# Fitting a minibinder to a DUF4325 protein

An arginine sits on a loop of the target, a DUF4325 domain-containing protein from Gammaproteobacteria. It offers a binder both a positive tip for an acid to pair with and a long stem for greasy side chains to lie against. The starting design, a minibinder of 65 residues in three helices, met it with its first two helices and the loop between them.

Target sequence: MKTKKLKNIVVTDFHPKPYGRYTTDGPGCELSSGEVFRDKVLAPALRDYDLVHVDLTGYNRYGRSFLDEAFGGLIRESGFNYQELKEKLTYDHESVKSILQVIDERIEAAERDRNS

Starting binder: SYAEEYEELLPEFDQLAIQGKMTADDADTLERIEMVAEASGTVTEANFRALEDFFLRIIRRLAAQ

Co-folded model of the target and the binder:
């Protein structure tokens, strides 16, 4: 029986105040942006582990641009499809549940665009 | 100072987010305001007025609902 490898990612460990879509959006975005989080942390974890959980707790004001690039960008830019993400990726925020709805919606939108 | 007023207003946005009263589009707007303030090096009157005007716009939207 195989044991699934699990990775837990705490977003505030990546950056205490994640913001921006692209590395070039503004001051500090080369360290804080959705593009950087996706490319340096999230996509590599999804390739290396069977299950990846993203804990968004600790910061409450994630913008749509950050969430869309970090998560929707997995499909648009990192080569994943919706089924793979459903099988491997989970995410949560203890306080601000509306963030999860945005993530759900941006992943679904990226999959629709991939199938157009 | 405008820097003090600016810093005193930011927690109000965090409270709005916790209460589910701040959309992800609102968070993008706040982010842009903060990027401008950071680029200025110091918080100017214009930076504070932009933050305050945005806060009041959210409050007016909520009151109209």
């Amino acid at each position: 029986m195989k044991t699934k490898k699990l990775k837990n990612i705490v977003v505030t460990d990546f950056h205490p105040k994640p913001y921006g879509r692209y590395t070039t959006d503004g001051p500090g975005c080369e360290l804080s942006s959705g593009e950087v989080f996706r490319d340096k942390v999230l996509a590599p974890a999804l390739r290396d582990y069977d299950l990846v959980h993203v804990d968004l707790t600790g910061y409450n004001r994630y913008g749509r641009s950050f969430l869309d690039e970090a998560f929707g960008g997995l499909i648009r830019e990192s080569g994943f499809n919706y089924q793979e993400l459903k099988e491997k990726l989970t995410y949560d925020h203890e306080s601000v549940k509306s963030i999860l709805q945005v993530i759900d919606e941006r992943i679904e939108a990226a999959e629709r665009d991939r199938n157009s | 100072s405008y820097a003090e007023e600016y810093e005193e207003l930011l927690p109000e946005f965090d409270q709005l987010a916790i209460q589910g009263k701040m959309t992800a589009d609102d968070a993008d707007t706040l982010e842009r305001i903060e990027m401008v303030a950071e680029a200025s090096g110091t918080v100017t009157e214009a930076n504070f007025r932009a933050l305050e005007d945005f806060f009041l716009r959210i409050i007016r939207r909520l009151a109209a609902q």

All structures here were predicted, and all effects on binding were computed from them rather than measured. Each mutant was made from the best design so far, called the reference, and compared with it.

## 1. Met35 to Asp

Met35, on the binder's second helix, rested against the target's Tyr19. Changing it to Asp gave a poorer predicted binder. No reliable complex emerged, but a short, charged side chain was probably a poor substitute for flexible, nonpolar methionine beside an aromatic ring.

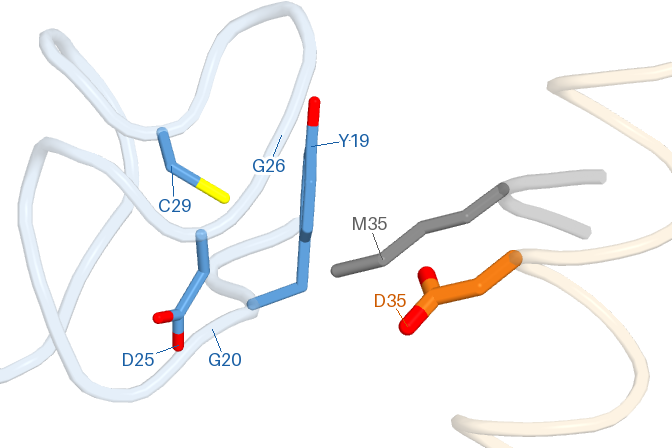
Met35 to Asp, with the old side chain gray, the new one orange, and target Tyr19, Gly20, Asp25, Gly26 and Cys29 blue. Dashes in these pictures mark polar contacts in a single prediction; the description keeps to bonds found in a majority of the models.

## 2. Asp25 to Asn and Glu34 to Leu

Two acids on the binder's second helix became neutral: Asp25, which grazed target Arg64, and Glu34, which formed a salt bridge with target Lys17. The mutant was predicted to bind more weakly. Its placement was uncertain, and lost attraction to either basic residue could have been responsible.

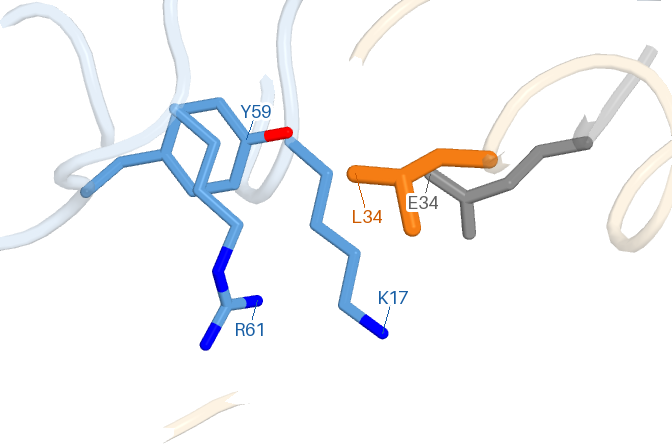
Glu34 to Leu, with target Lys17, Tyr59 and Arg61.

## 3. Asp14 to Leu

On the binder's first helix, Asp14 hydrogen-bonded to target Asn60 and formed a salt bridge with the target's loop arginine, Arg61. With Leu there, predicted binding was weaker and the binder could not be placed with confidence. Leucine can make neither polar interaction, which likely explains the loss.

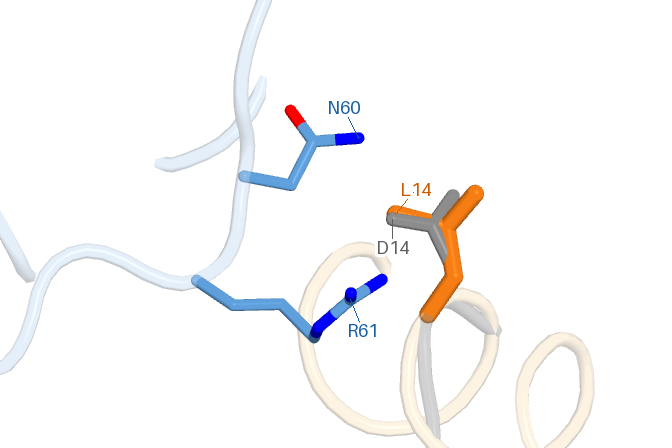
Asp14 to Leu, overlaid on the reference pose, with target Asn60 and Arg61.

## 4. Asp14 to Ser and Arg57 to Glu

Serine replaced the binder's partner for target Asn60 and Arg61, while Arg57, on the third helix and without a lasting target contact, had its charge reversed. The result was a poorer predicted binder with no dependable pose. Serine cannot form a salt bridge, though the second change may also have mattered.

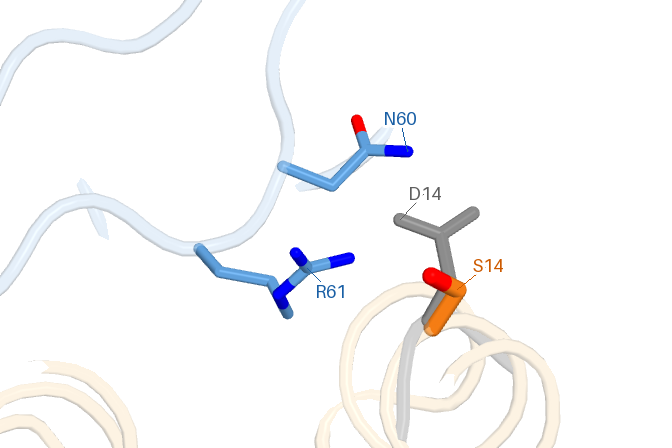
Asp14 to Ser on the reference pose, beside target Asn60 and Arg61.

## 5. Ile18 to Gln and Asp28 to Thr

Binder Ile18, on the first helix, only brushed target Asn60 and Val96. Asp28, on the second, lay against target Gly63 and Arg64, hydrogen-bonding to the backbone of Arg64 and Ser65 and to the Ser65 side chain. Together the changes weakened predicted binding and left the contacts unresolved. Branched, neutral threonine may have been unable to mimic a carboxylate accepting bonds from backbone NH groups.

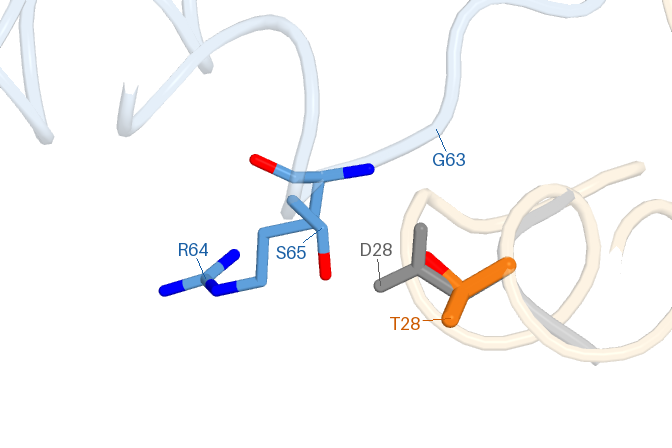
Asp28 to Thr on the reference pose, with target Gly63, Arg64 and Ser65.

## 6. Ile18 to Met and Asp28 to Asn

Here binder position 18 stayed nonpolar beside target Asn60 and Val96, and position 28 kept its shape beside target Gly63, Arg64 and Ser65. This mutant was a poorer predicted binder, with no trustworthy pose. Asparagine swaps an acceptor oxygen for a donor group and loses the charge, a plausible cost, although Met18 cannot be ruled out.

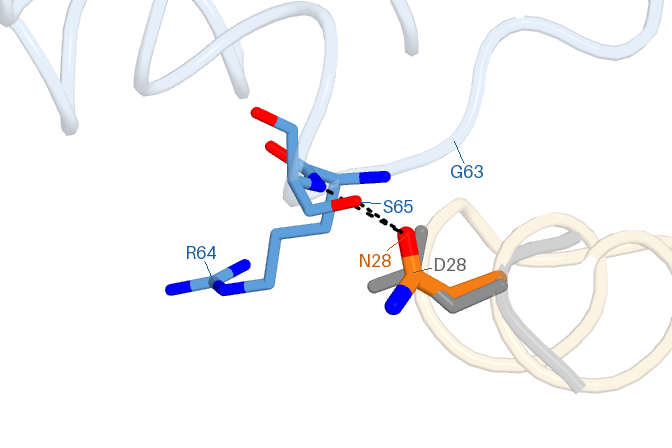
Asp28 to Asn, with target Gly63, Arg64 and Ser65.

## 7. Asp14 to Ser and Glu31 to Gly

Binder Asp14 bonded to target Asn60 and Arg61, while Glu31, on the second helix, leaned on target Tyr19 and hydrogen-bonded to the Gly20 backbone. The double mutant was predicted to bind more weakly, and its position was unclear. Every replacement of Asp14 so far had accompanied a loss, so this said little about glycine itself.

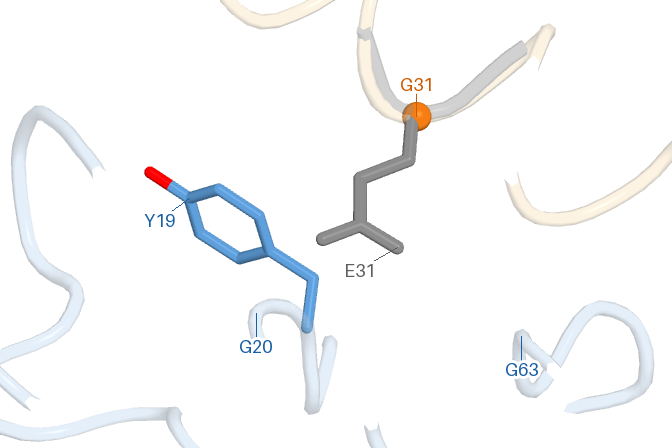
Glu31 to Gly on the reference pose, with target Tyr19, Gly20 and Gly63.

## 8. Asp14 to Leu and Glu34 to Asp

One change removed the binder acid facing target Asn60 and Arg61, and the other shortened the acid paired with target Lys17. Predicted binding fell, and no convincing complex formed. Leu14 had already been unfavorable alone, leaving the effect of Asp34 unknown.

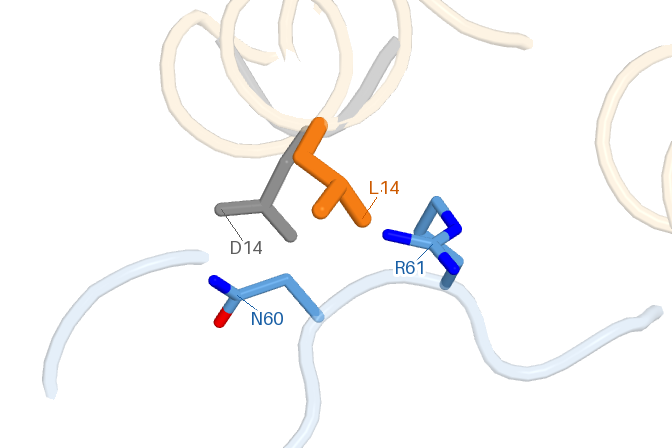
Asp14 to Leu, overlaid on the reference pose, near target Asn60 and Arg61.

## 9. Ile18 to Val and Glu31 to Arg

Binder Ile18, at the fringe of target Asn60 and Val96, was trimmed, and Glu31, against target Tyr19 and Gly20, became longer and positive. The pair made a poorer predicted binder that could not be reliably positioned. Arginine may have been too bulky, or repelled by the target's nearby Lys17 and Arg61.

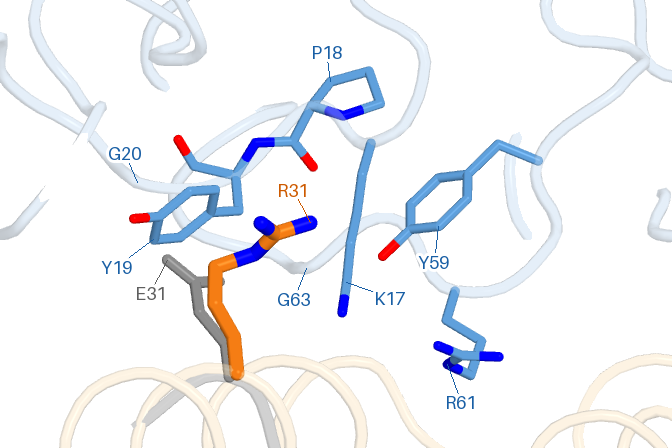
Glu31 to Arg on the reference pose, with target residues including Lys17, Tyr19, Gly20 and Arg61.

## 10. Glu31 to Ala and Ala39 to Gly

Both changes shrank side chains on the binder's second helix, where Glu31 touched target Tyr19 and Gly20 and Ala39 had no persistent contact. The mutant was predicted to bind far more tightly and became the reference, carrying both changes forward.

Ala31 only skimmed Tyr19, and Gly39 stayed out of steady contact. Elsewhere, binder Asp28 gained packing against target Ser65, and binder Met35 against target Gly26. A small, helix-friendly residue at 31 may have let its neighbors settle closer, though neither change was tested alone.

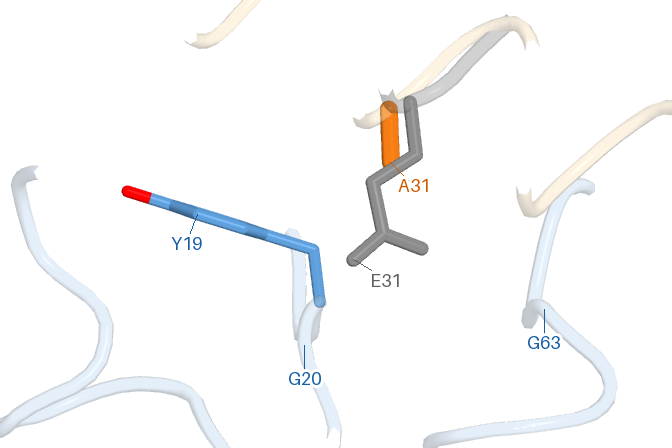
Glu31 to Ala, with target Tyr19, Gly20 and Gly63.

## 11. Phe13 to Val

Phe13, on the binder's first helix, made only glancing contact with target Arg61. Valine there produced a far poorer predicted binder with no settled pose. So light a contact does not explain the loss; perhaps the ring supported the binder's own fold.

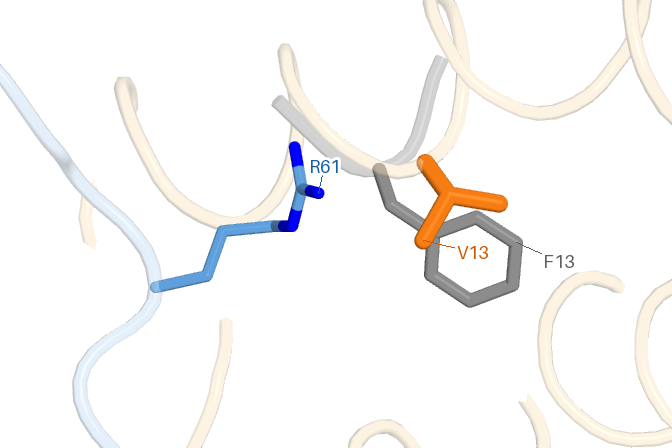
Phe13 to Val on the reference pose, beside target Arg61.

## 12. Asp28 to His

Binder Asp28 nestled against target Gly63, Arg64 and Ser65, hydrogen-bonding to the latter two. With histidine in its place, the design was predicted to bind much more weakly, and its contacts could not be trusted. This lone change suggested that the site needs a compact carboxylate, consistent with the Thr and Asn mutants.

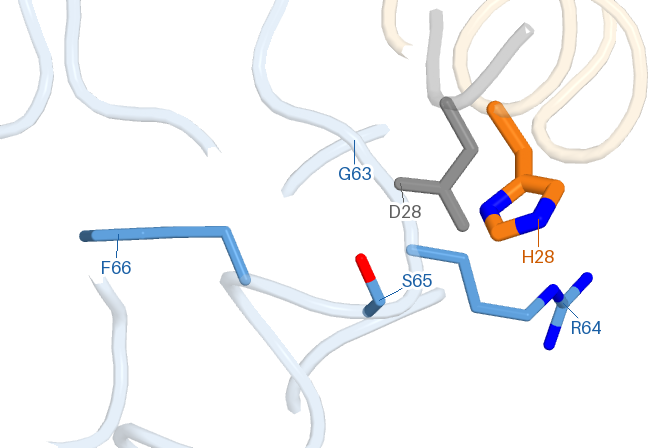
Asp28 to His, with target Gly63, Arg64, Ser65 and Phe66.

## 13. Met22 to Tyr and Asp28 to Trp

Aromatic residues replaced Met22, which lay against target Arg61 from the binder's loop, and Asp28, the partner of target Gly63 through Ser65. Predicted binding dropped steeply, with no credible arrangement of the complex. Losing the aspartate's hydrogen bonds to a bulky ring was probably enough, so Tyr22 could not be judged.

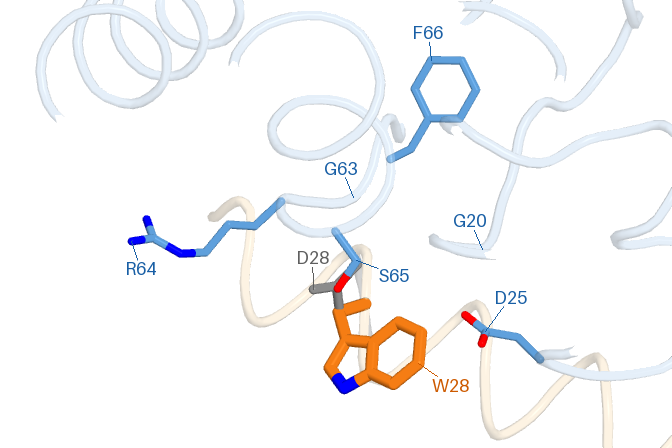
Asp28 to Trp on the reference pose, with target residues including Gly63, Arg64, Ser65 and Phe66.

## 14. Ala27 to Gly and Glu38 to Val

On the binder's second helix, Ala27 sat against target Arg61, and Glu38 just reached target Pro27. This mutant was a far better predicted binder, and both changes passed into the new reference.

Val38 packed against Pro27, while Gly27 lightly touched target Arg61, Tyr62 and Gly63. Binder Glu7 gained a salt bridge to target Lys17, binder Leu10 met Arg61, and binder Met35 reached the target's Asp25. Valine plausibly suited the nonpolar proline ring, and glycine may have made room for the target's loop, but their shares could not be separated.

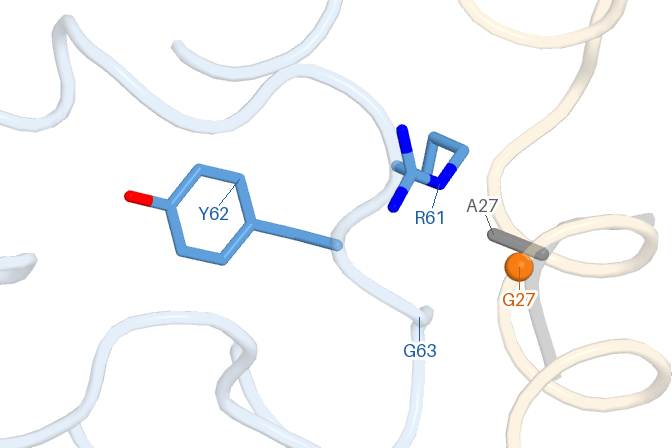
Ala27 to Gly, with target Arg61, Tyr62 and Gly63.

## 15. Phe13 to Asn and Met35 to Ser

Smaller, polar residues replaced binder Phe13, which grazed target Arg61, and Met35, which now lay across target Tyr19, Asp25 and Cys29. The mutant was predicted to bind far more weakly and had no well-defined placement. Each position had already suffered from a single change, so lost nonpolar bulk at either could account for this.

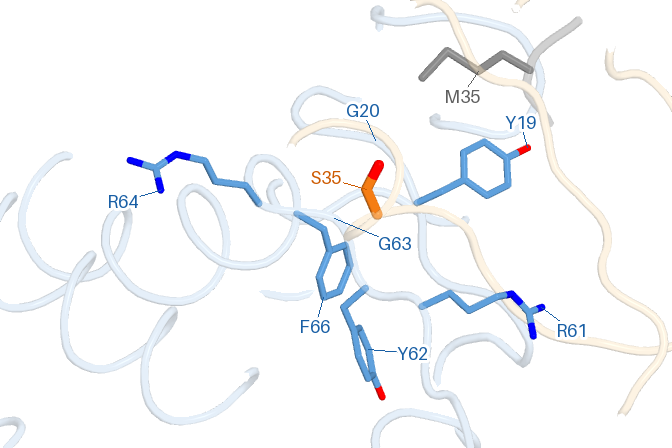
Met35 to Ser on the reference pose, with target residues including Tyr19, Gly20 and Arg61.

## 16. Asp25 to His and Ala31 to Tyr

The binder's Asp25 lightly touched target Arg64, and its Ala31 by now rested on target Tyr19. Putting rings at both positions gave a much poorer predicted binder, with contacts too uncertain to read. Tyrosine may have crowded a spot suited to alanine, and histidine gave up a negative charge near Arg64.

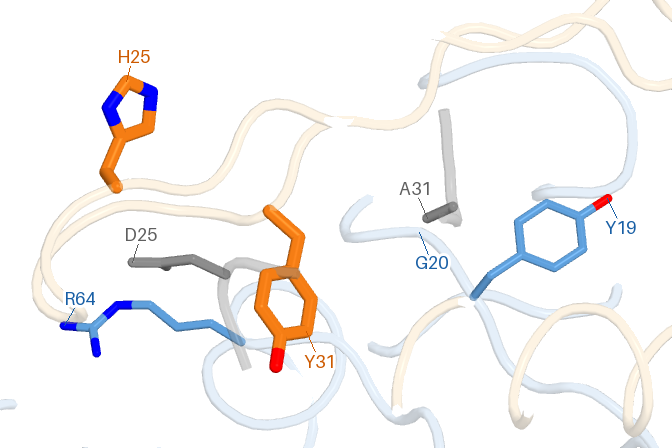
Ala31 to Tyr and Asp25 to His on the reference pose, with target Tyr19, Gly20 and Arg64.

## 17. Met22 to Phe

Met22, in the binder's loop, leaned on target Arg61. With phenylalanine there, the design was predicted to bind more tightly and became the reference. Phe22 packed against the same arginine, so no new partner explains the gain. A flat, rigid ring may simply offer arginine a better surface, possibly with a cation–π attraction.

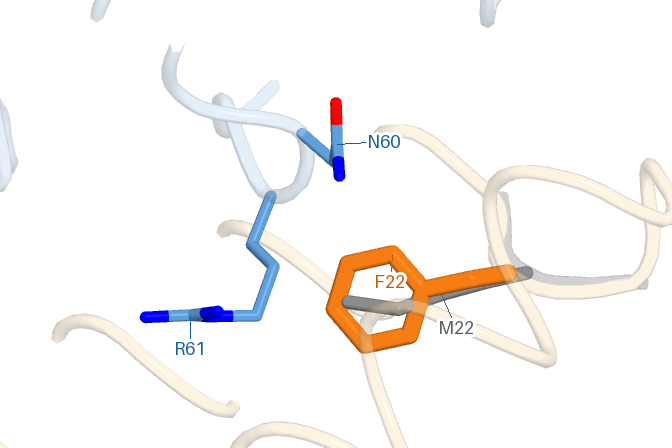
Met22 to Phe, with target Asn60 and Arg61.

## What the predictions favor

Mutant 17 was the best design overall and a far better predicted binder than the start. It carried Met22 to Phe, Ala27 to Gly, Glu31 to Ala, Glu38 to Val and Ala39 to Gly.

Final binder: SYAEEYEELLPEFDQLAIQGKFTADDGDTLARIEMVAVGSGTVTEANFRALEDFFLRIIRRLAAQ

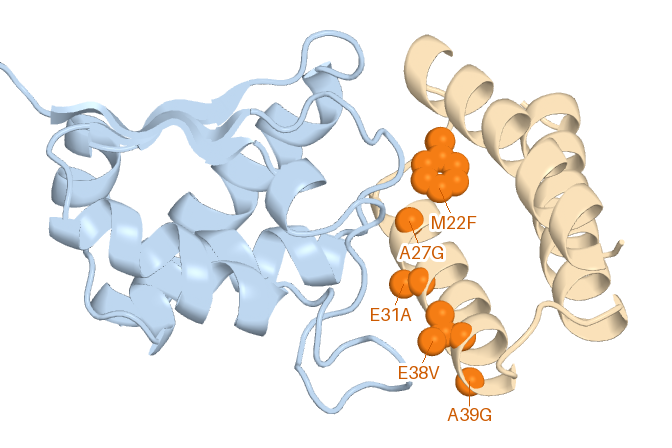
The final complex, with the target pale blue, the binder pale orange and side chains that differ from the start as orange spheres.

The predictions favor a binder anchored by aspartates: Asp28 against target Gly63, Arg64 and Ser65, and Asp14 against target Asn60 and Arg61. Around Arg61 they favor nonpolar side chains, here binder Leu10, Phe22 and Leu30. Binder Ala17 rested on target Asn60, and binder Ala24 touched target Val102 and formed a backbone-to-backbone hydrogen bond with Arg64. In the final model, binder Glu7 and Asp25 added salt bridges to target Lys17 and Arg64, respectively.

Farther along the second helix, the models favor close packing. Binder Met35 covered target Tyr19, Asp25, Gly26 and Cys29, binder Glu34 ended up against Tyr19, and binder Val38 met target Pro27. Small residues at binder positions 27 and 31 accompanied the large gains, though each arrived with another change.

The predictions argue against replacing either anchoring aspartate, or trading the binder's Met35 or Phe13 for something smaller or polar. Less directly, they also warn against a bulky side chain at binder position 31.